The target is the prolipoprotein LppL from Corynebacterium.

Target sequence: MGNARPAVSDPAGDAPDGETLEAPDGLGEISAAVTDGEVVGLRGSDAVAFGTVAQLRAGEAEVVETDPACGTLTQGAGRFVLACGSEVLLFDPADPARPEHRDVEGDATRAALVASGELFTANADDPEIVMTRPDGSTEHIDVEDPATELVSVPGRDGGHDAVVRTFNPDTTIQDVDWTNDPPRQGGRLRVGLGVGTVAPGEDDILLAADATGSQLAVYTTDDVIRLHQTIPVEGEPWAVAWDPHAKRAWVSSPGDRGLRAFDLSSGSPEQTTQLRAVPDAQSVVVLDDGTLVAVSATGAGVQVVPDAAGA

Starting binder sequence: SEFEKYAKLLKKLTPAQLEQFMNQMAFYFREMPELPPEQRPEYLEEMLEYIRSFFEWVKKRNGLDF

Co-folded model of the target and the binder:
């Protein structure tokens, strides 16, 4: 219960859909992918890389070596965000070679940025989230568990972004009531039987793979985080992504190398598309133009599928 | 009673909404016995919160007053 691990893919059989690119040199094993809608950010072992699909194809992605203190890569408020101990690096997608350095308290390994400029950090071993405001003031927010992932979720027009942590050992998800005075922890829920990855969507949507429970879980974050829709997913699901072009939830299932899109609009998810993934596709994003990018954790490359939900 | 209130609300669901609700209830009841006994009370509380959240979401989408 909890502590889910991705299934191992069988590399045999039919080729992946679309085009498979070589991963940028110098990344090693790739553990995450994020996007601002056009630029793909990749988290490797000791580096991050940034590029459009054209740049990735041309071998022209910007590769930035990371300090051993650096943790996970996220995206929020139009920036790529990387916690690096006593600072957070904020990468502008247009100029990723020169990130902004922002001092933070503690020893941060997780970070999320919201559109209004507040920066949230955590250490993966501590059940605390630190909010740093644009004016430099800080708030320390006790939470139920440490953060395996810490992400921001774009709010709808007129609303604020949500901040959400997961904790894989007990398969939980929790939002932060950060607009409260004082800021405080929010609602805590389970993600089925064993959470894989999560991905923010748009308009208060958050996707999670329940890897152990074999389902997609869809949460809303517009007030208190709530579970709204689920559907069984074959193939041992692990990674999720929101498709802003087709308005679909995508799930990658390494166990059968399936990439599946789901229409959420009826109130019960319906699968509308299925593609064949690269082996061990443990990270997926979908760009604003509907191009799906799936990334092998085990060296089988970066898969690109234009207009993926229409395929 | 609470049971009668939910029974009336179930009749107001679209076929897709009913399917989603029934599938998630079946998931909870199928998986509860597989949890360690000490985790079951929290899982039951989450099921009850899902029920409240589900009907709140339906109210917003359908314009219904619960």
């Amino acid at each position: 219960m909890g502590n889910a691990r991705p299934a191992v893919s069988d590399p045999a059989g039919d080729a992946p859909d679309g085009e498979t690119l070589e991963a940028p040199d110098g990344l090693g094993e790739i553990s995450a992918a994020v996007t601002d809608g056009e630029v793909v950010g990749l988290r490797g072992s000791d580096a991050v890389a940034f590029g459009t699909v054209a740049q990735l194809r041309a071998g022209e992605a910007e590769v930035v070596e990371t300090d051993p203190a650096c943790g996970t890569l996220t995206q929020g408020a139009g920036r790529f965000v990387l916690a690096c101990g006593s600072e957070v690096l904020l990468f502008d997608p247009a100029d990723p070679a020169r990130p902004e350095h922002r001092d933070v308290e503690g020893d941060a390994t997780r970070a999320a940025l919201v559109a209004s400029g507040e920066l949230f950090t955590a250490n993966a071993d501590d059940p605390e989230i630190v909010m740093t405001r644009p004016d430099g003031s800080t708030e320390h927010i006790d939470v139920e568990d440490p953060a395996t992932e810490l992400v921001s979720v774009p709010g709808r027009d007129g609303g604020h972004d949500a901040v959400v942590r997961t904790f894989n050992p007990d398969t939980t998800i929790q939002d932060v009531d950060w607009t409260n005075d004082p800021p405080r922890q929010g609602g805590r829920l389970r993600v089925g039987l064993g959470v894989g990855t999560v991905a923010p969507g748009e308009d208060d949507i958050l996707l999670a793979a329940d890897a152990t429970g074999s389902q997609l879980a869809v949460y809303t974050t517009d007030d208190v985080i709530r579970l709204h829709q689920t559907i069984p997913v074959e193939g041992e699901p692990w990674a999720v992504a929101w498709d802003p072009h087709a308005k679909r939830a995508w799930v990658s299932s390494p166990g059968d190398r399936g990439l599946r899109a789901f229409d959420l609009s009826s109130g019960s998810p319906e699968q509308t598309t299925q593609l064949r993934a690269v082996p061990d596709a443990q990270s997926v994003v979908v760009l604003d133009d509907g191009t799906l990018v799936a990334v092998s954790a085990t060296g089988a490359g970066v898969q690109v599928v234009p207009d993926a939900a229409g395929a | 009673s609470e049971f009668e209130k939910y029974a009336k609300l179930l009749k107001k669901l679209t076929p897709a909404q009913l399917e989603q609700f029934m599938n998630q209830m079946a998931f909870y009841f199928r998986e509860m016995p597989e949890l360690p006994p000490e985790q079951r009370p929290e899982y039951l509380e989450e099921m009850l919160e899902y029920i409240r959240s589900f009907f709140e979401w339906v109210k917003k989408r359908n314009g219904l007053d619960f």

All structures and binding outcomes here are computed predictions, not measurements.

## Variant 1: position 27

The mutation is F to Q at position 27, in the binder's second helix, where the ring rests against target L193, G213 and Q215. Its predicted effect on binding, judged against the parent sequence (the best design so far), is roughly neutral. Q27 only grazes target D210, G213 and Q215, but new contacts from binder E31 and E34 may compensate. F27 stays.

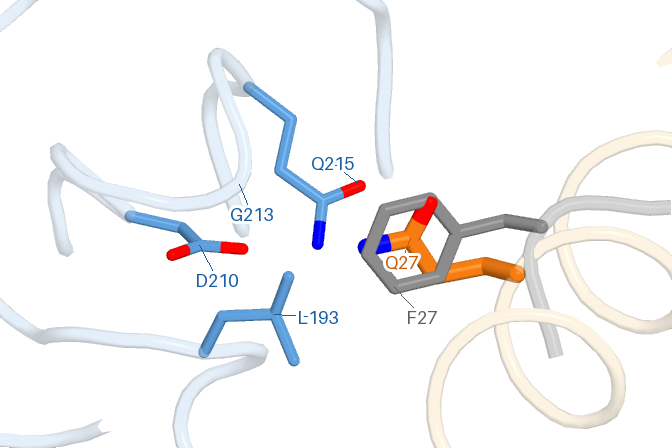
F to Q at position 27 near target L193, G213 and Q215, with the old side chain gray, the new one orange and target residues blue. Here and below, any dashes link polar atoms that lie close in one sampled model; some don't hold up in repeat predictions, and the text doesn't count them.

## Variant 2: position 46

Binder E46, in the third helix, lies against target L189 and R190 and hydrogen-bonds to the R190 backbone. With E to Y at position 46, the computed outcome is strongly negative for binding. No reliable pose emerges, perhaps because the bulky ring cannot reproduce glutamate's fit against the backbone. E46 is retained.

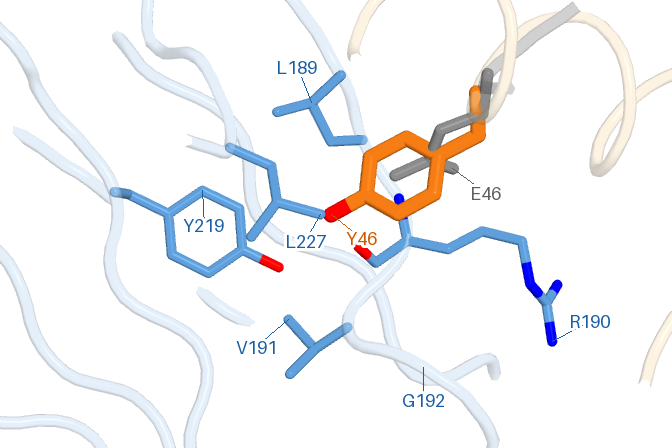
E to Y at position 46, overlaid on the parent's pose near target L189 and R190.

## Variant 3: positions 31 and 58

This variant combines E to Q at position 31, which touches target L193, with V to Y at position 58, which has no stable target contact. Applied to the parent sequence, the pair is predicted to favor binding. Q31 still meets L193, Y58 makes no lasting contact, and binder Q24 and L35 now reach target L227 and R190, respectively. A neutral amide may suit the leucine better than a charge does, but neither mutation can be credited alone. Both are carried forward.

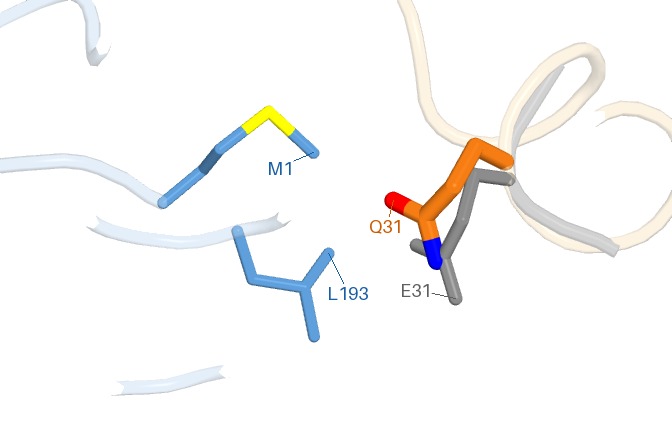
E to Q at position 31 near target M1 and L193, with the old binder overlaid on the new pose.

## Variant 4: position 43

Binder Y43, in the third helix, leans on target R190. The predicted effect of Y to L at position 43 is an improvement over the parent sequence. Leucine only brushes R190, so the contacts do not explain the gain, although its preference for helices may help. L43 joins the parent sequence.

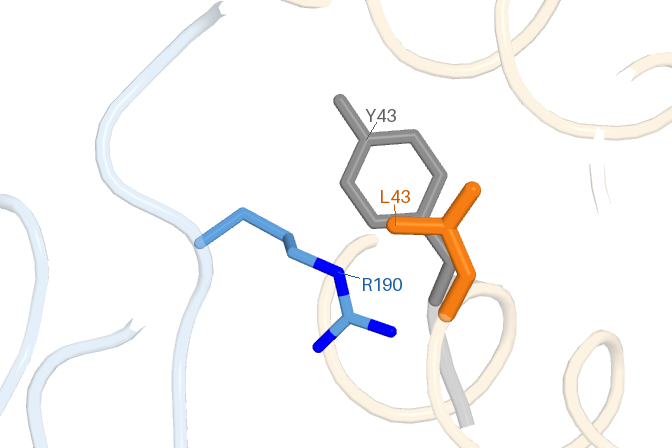
Y to L at position 43 beside target R190.

## Variant 5: positions 24 and 42

The mutations are Q to R at position 24, which contacts target L227, and E to N at position 42, which forms a salt bridge with target R188. Computed against the parent sequence, the outcome is sharply negative for binding, with no dependable pose. Losing the charge pair or placing a long cation beside a leucine could each be responsible. Neither is kept.

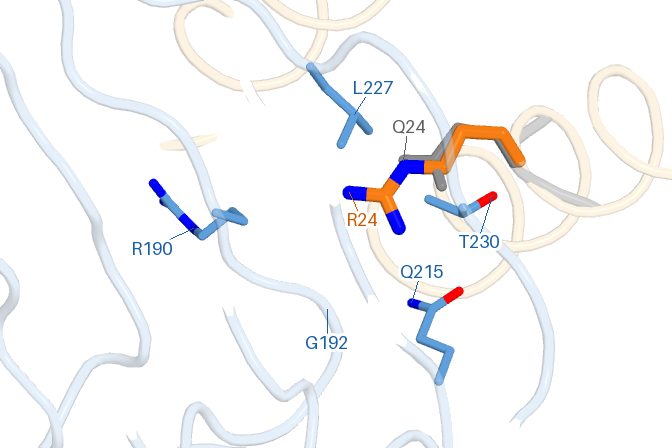
Q to R at position 24, overlaid on the parent's pose near target L227 and T230.

## Variant 6: position 23

Binder N23, in the second helix, has no persistent target contact. Applied to the parent sequence, N to Y at position 23 strongly disfavors predicted binding. Yet Y23 hydrogen-bonds to target Q215 and lies against P232, while binder Q20 exchanges a bond to the target's G267 backbone for one to T230. These contacts do not account for the loss, and N23 stays.

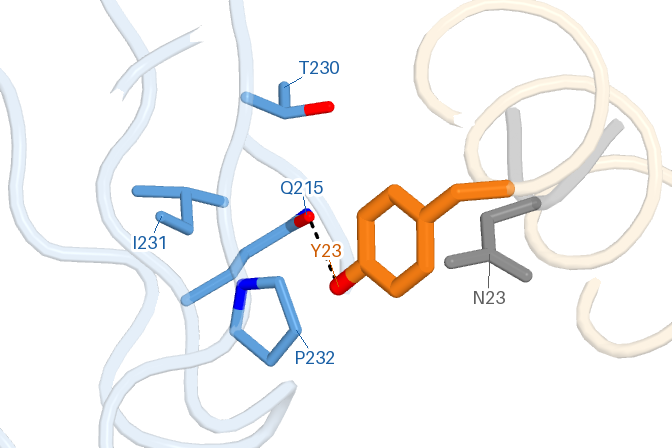
N to Y at position 23 near target Q215, T230 and P232.

## Variant 7: position 46

E to Y at position 46 is tested in the updated parent sequence, where glutamate touches target L189 and bonds to the R190 backbone. The predicted effect on binding is a large reduction. The binder adopts a different pose, with Y46 against target R190, G192 and L193 and bonded to the G192 backbone. This suggests that the ring is poorly accommodated in the original arrangement. The mutation is dropped.

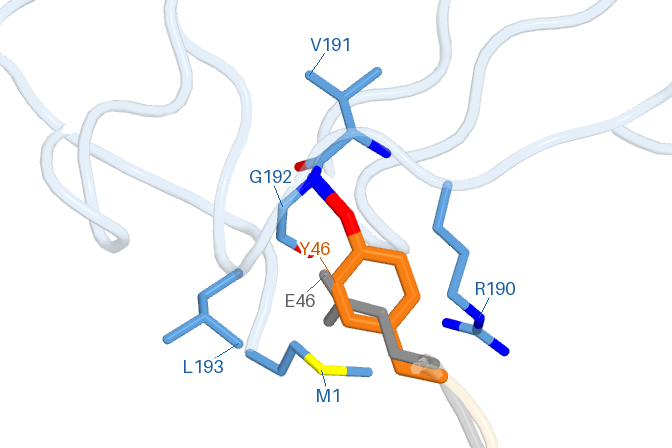
E to Y at position 46 near target R190, G192 and L193, with the old binder overlaid on the new pose.

## Variant 8: positions 42 and 61

Here E to Q at position 42 alters the partner of target R188, and R to W at position 61 replaces a residue touching target S266. The computed outcome is far poorer binding than the parent sequence's, with no trustworthy pose. Glutamine lacks the charge for a salt bridge, although tryptophan could also crowd the serine-bearing loop. Both are discarded.

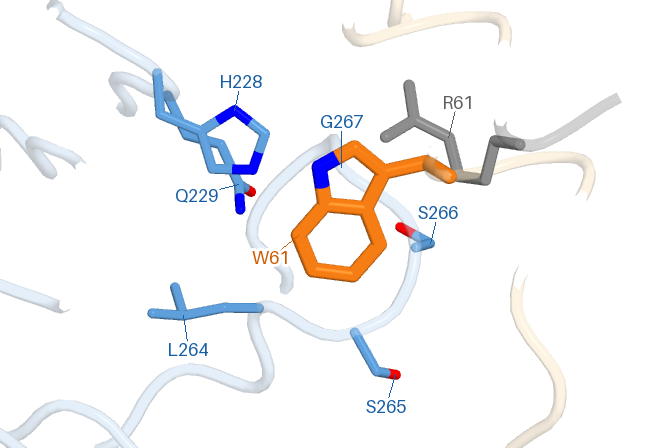
R to W at position 61, overlaid on the parent's pose near target S265, S266 and G267.

## Variant 9: positions 17 and 43

This variant pairs Q to S at position 17 with L to E at position 43, where the original residues lightly touch target S268 and R190, respectively. Applied to the parent sequence, the pair is predicted to disfavor binding heavily. The model finds no convincing pose. Such light contacts explain little, and an effect on the binder's own fold is possible. Neither mutation is adopted.

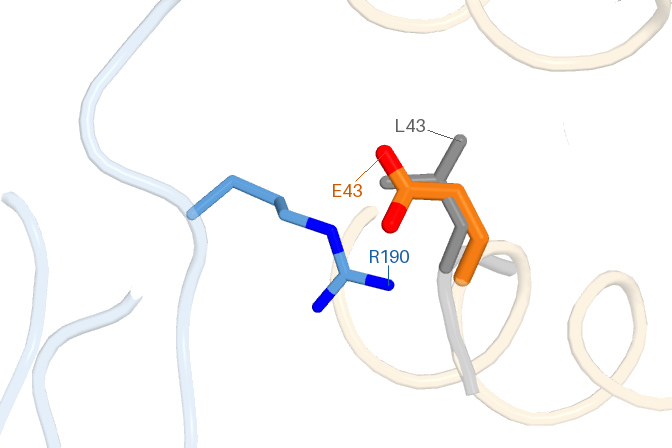
L to E at position 43, overlaid on the parent's pose beside target R190.

## Variant 10: position 24

Binder Q24 rests against target L227. The predicted effect of Q to T at position 24, judged against the parent sequence, is an improvement. T24 contacts and hydrogen-bonds to target T230. Binder N23 gains bonds to target Q215 and T230, and the binder's A16 backbone to target S268, although some contacts elsewhere lapse. The shorter polar side chain probably lets the helix settle against this strand. T24 is carried forward.

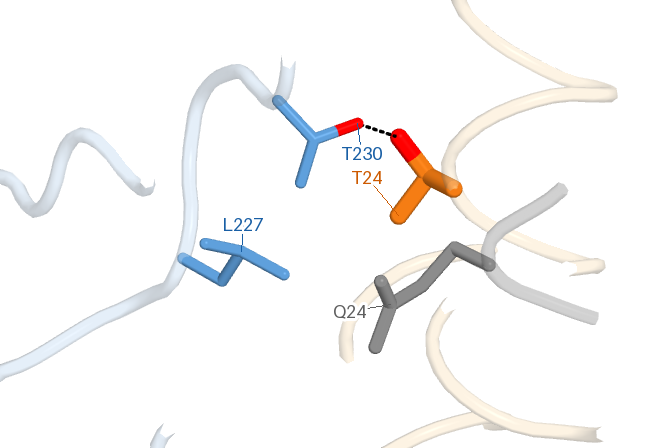
Q to T at position 24 near target L227 and T230.

## Variant 11: positions 31 and 43

The mutations are Q to L at position 31, which lies against target G192 and L193, and L to R at position 43, which skims target R190. Computed against the parent sequence, the outcome is strongly negative for binding, and the pose is uncertain. Repulsion between the arginines is plausible, but the leucine's part cannot be separated. The parent sequence stands.

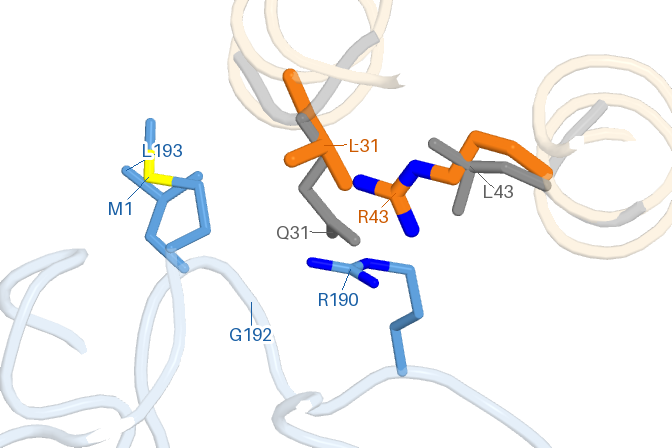
Q to L at position 31 and L to R at position 43 near target R190, G192 and L193.

## Variant 12: position 28

Binder Y28, in the second helix, contacts target L227. Applied to the parent sequence, Y to F at position 28 is predicted to be about neutral for binding. F28 keeps the contact, suggesting that the hydroxyl contributes little. Y28 remains.

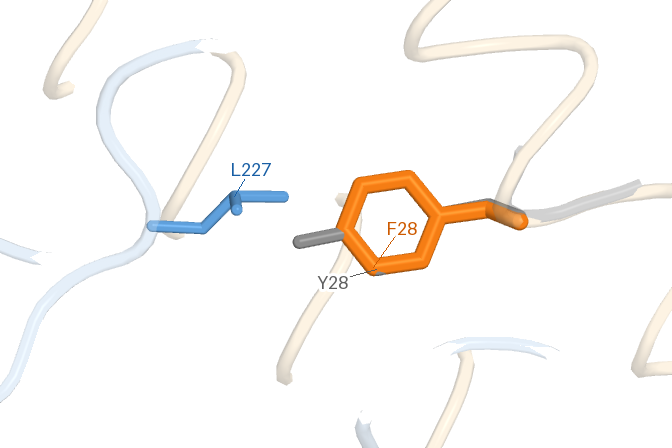
Y to F at position 28 beside target L227.

## Variant 13: position 27

Binder F27 now sits against target V191, G192, L227 and T230. The predicted effect of F to S at position 27 is a reduction in binding. S27 bonds to target Q215 but leaves that largely nonpolar patch uncovered, and the bonds from binder A16 and N23 disappear. Since glutamine is tolerated in the starting design, the ring may matter more in this later seating, or serine may simply be too small. F27 is kept.

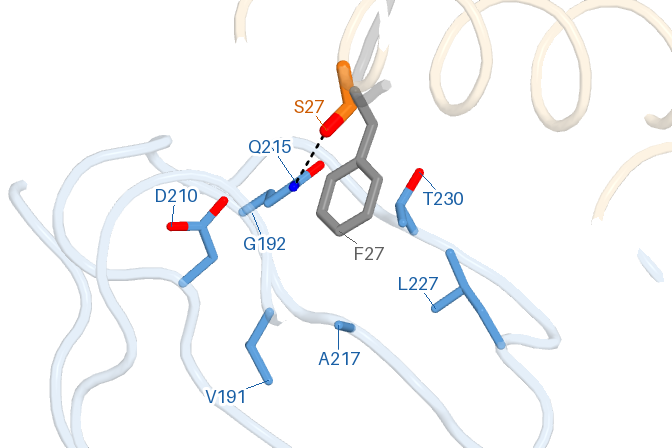
F to S at position 27 near target V191, Q215, L227 and T230.

## Variant 14: position 46

E to Y at position 46 is applied to the current parent sequence, in which glutamate still meets target L189 and the R190 backbone. The computed outcome is strongly negative for binding, without a credible pose. The same result in three backgrounds points to a local mismatch with tyrosine. E46 stays.

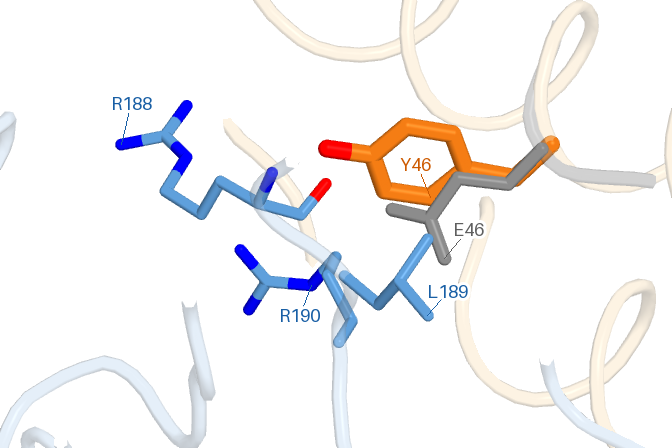
E to Y at position 46, overlaid on the parent's pose near target R188, L189 and R190.

## Variant 15: positions 27 and 61

F to E at position 27 replaces the ring against target V191, G192, L227 and T230, while R to G at position 61 removes a side chain grazing target S265 and S266. Together they greatly disfavor predicted binding. The pose shifts, E27 touches target Q215, G61 makes no stable contact, and the bonds from binder A16 and N23 are lost. A charge likely suits the patch poorly, though glycine may also loosen the third helix. Neither is retained.

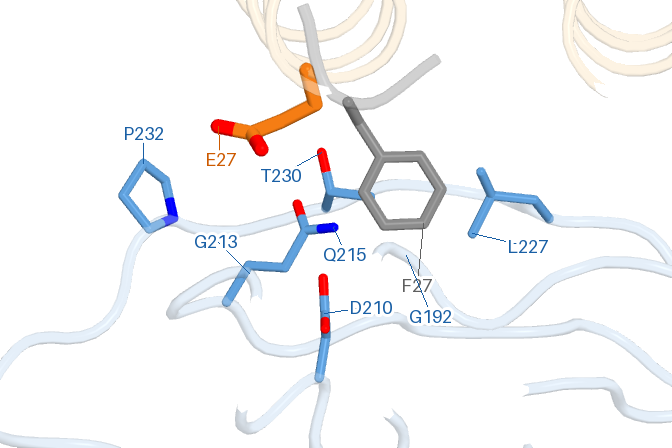
F to E at position 27 near target G192, Q215, L227 and T230.

## Variant 16: positions 23 and 35

N to D at position 23 changes a residue that bonds to target Q215 and T230 and touches P232. It accompanies L to Y at position 35, a binder loop residue against target M1 and R190. Their predicted effect on binding is a large reduction. Y35 keeps leucine's contacts and adds a bond to the target's G192 backbone, whereas D23 disengages. Losing asparagine's hydrogen-bond donor is a plausible but unisolated cause. Both are set aside.

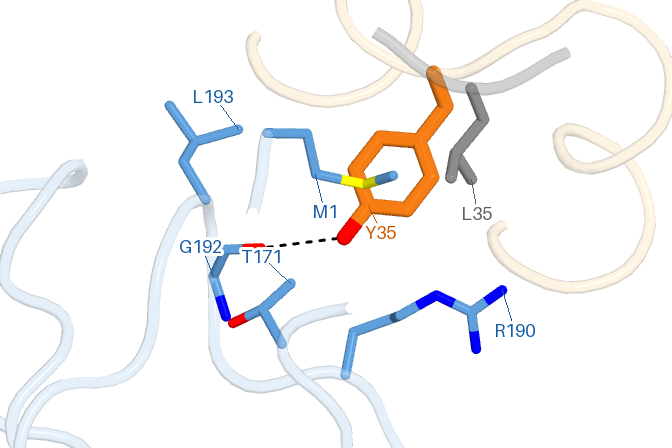
L to Y at position 35 near target M1, R190 and G192.

## The final design

The best design is variant 10, which carries Q to T at position 24, E to Q at position 31, Y to L at position 43 and V to Y at position 58. It is predicted to bind far better than the starting design, with a confidently modeled interface.

Final binder sequence: SEFEKYAKLLKKLTPAQLEQFMNTMAFYFRQMPELPPEQRPELLEEMLEYIRSFFEWYKKRNGLDF

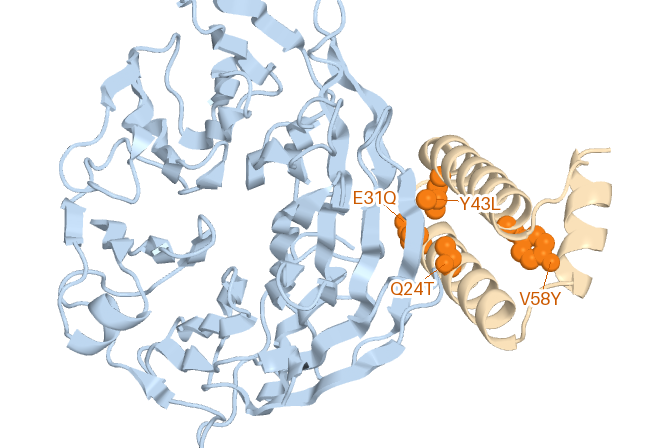
The final complex, with the target pale blue, the binder pale orange and side chains that differ from the start as orange spheres.

## What the target wants from a binder

The predictions favor a second helix with polar side chains at Q20, N23 and T24, all hydrogen-bonding to target T230. Beside them, binder F27 covers the patch around target V191 and L227, and either Y or F serves at position 28. Binder Q31 and L35 extend the interface toward target L193 and R190.

On the third helix, the predictions favor keeping E46 against the target's R190 backbone and using leucine over tyrosine at position 43. Binder E42 and E49 pair with target R188 and R226, although neither is tested alone.

Tyrosine at position 23 or 46 and serine at position 27 are predicted to weaken binding and are best avoided. Removing the charge at position 42, or adding one at 23, 24, 27 or 43, also accompanies large predicted losses, but only in paired mutations, so those cautions are less certain.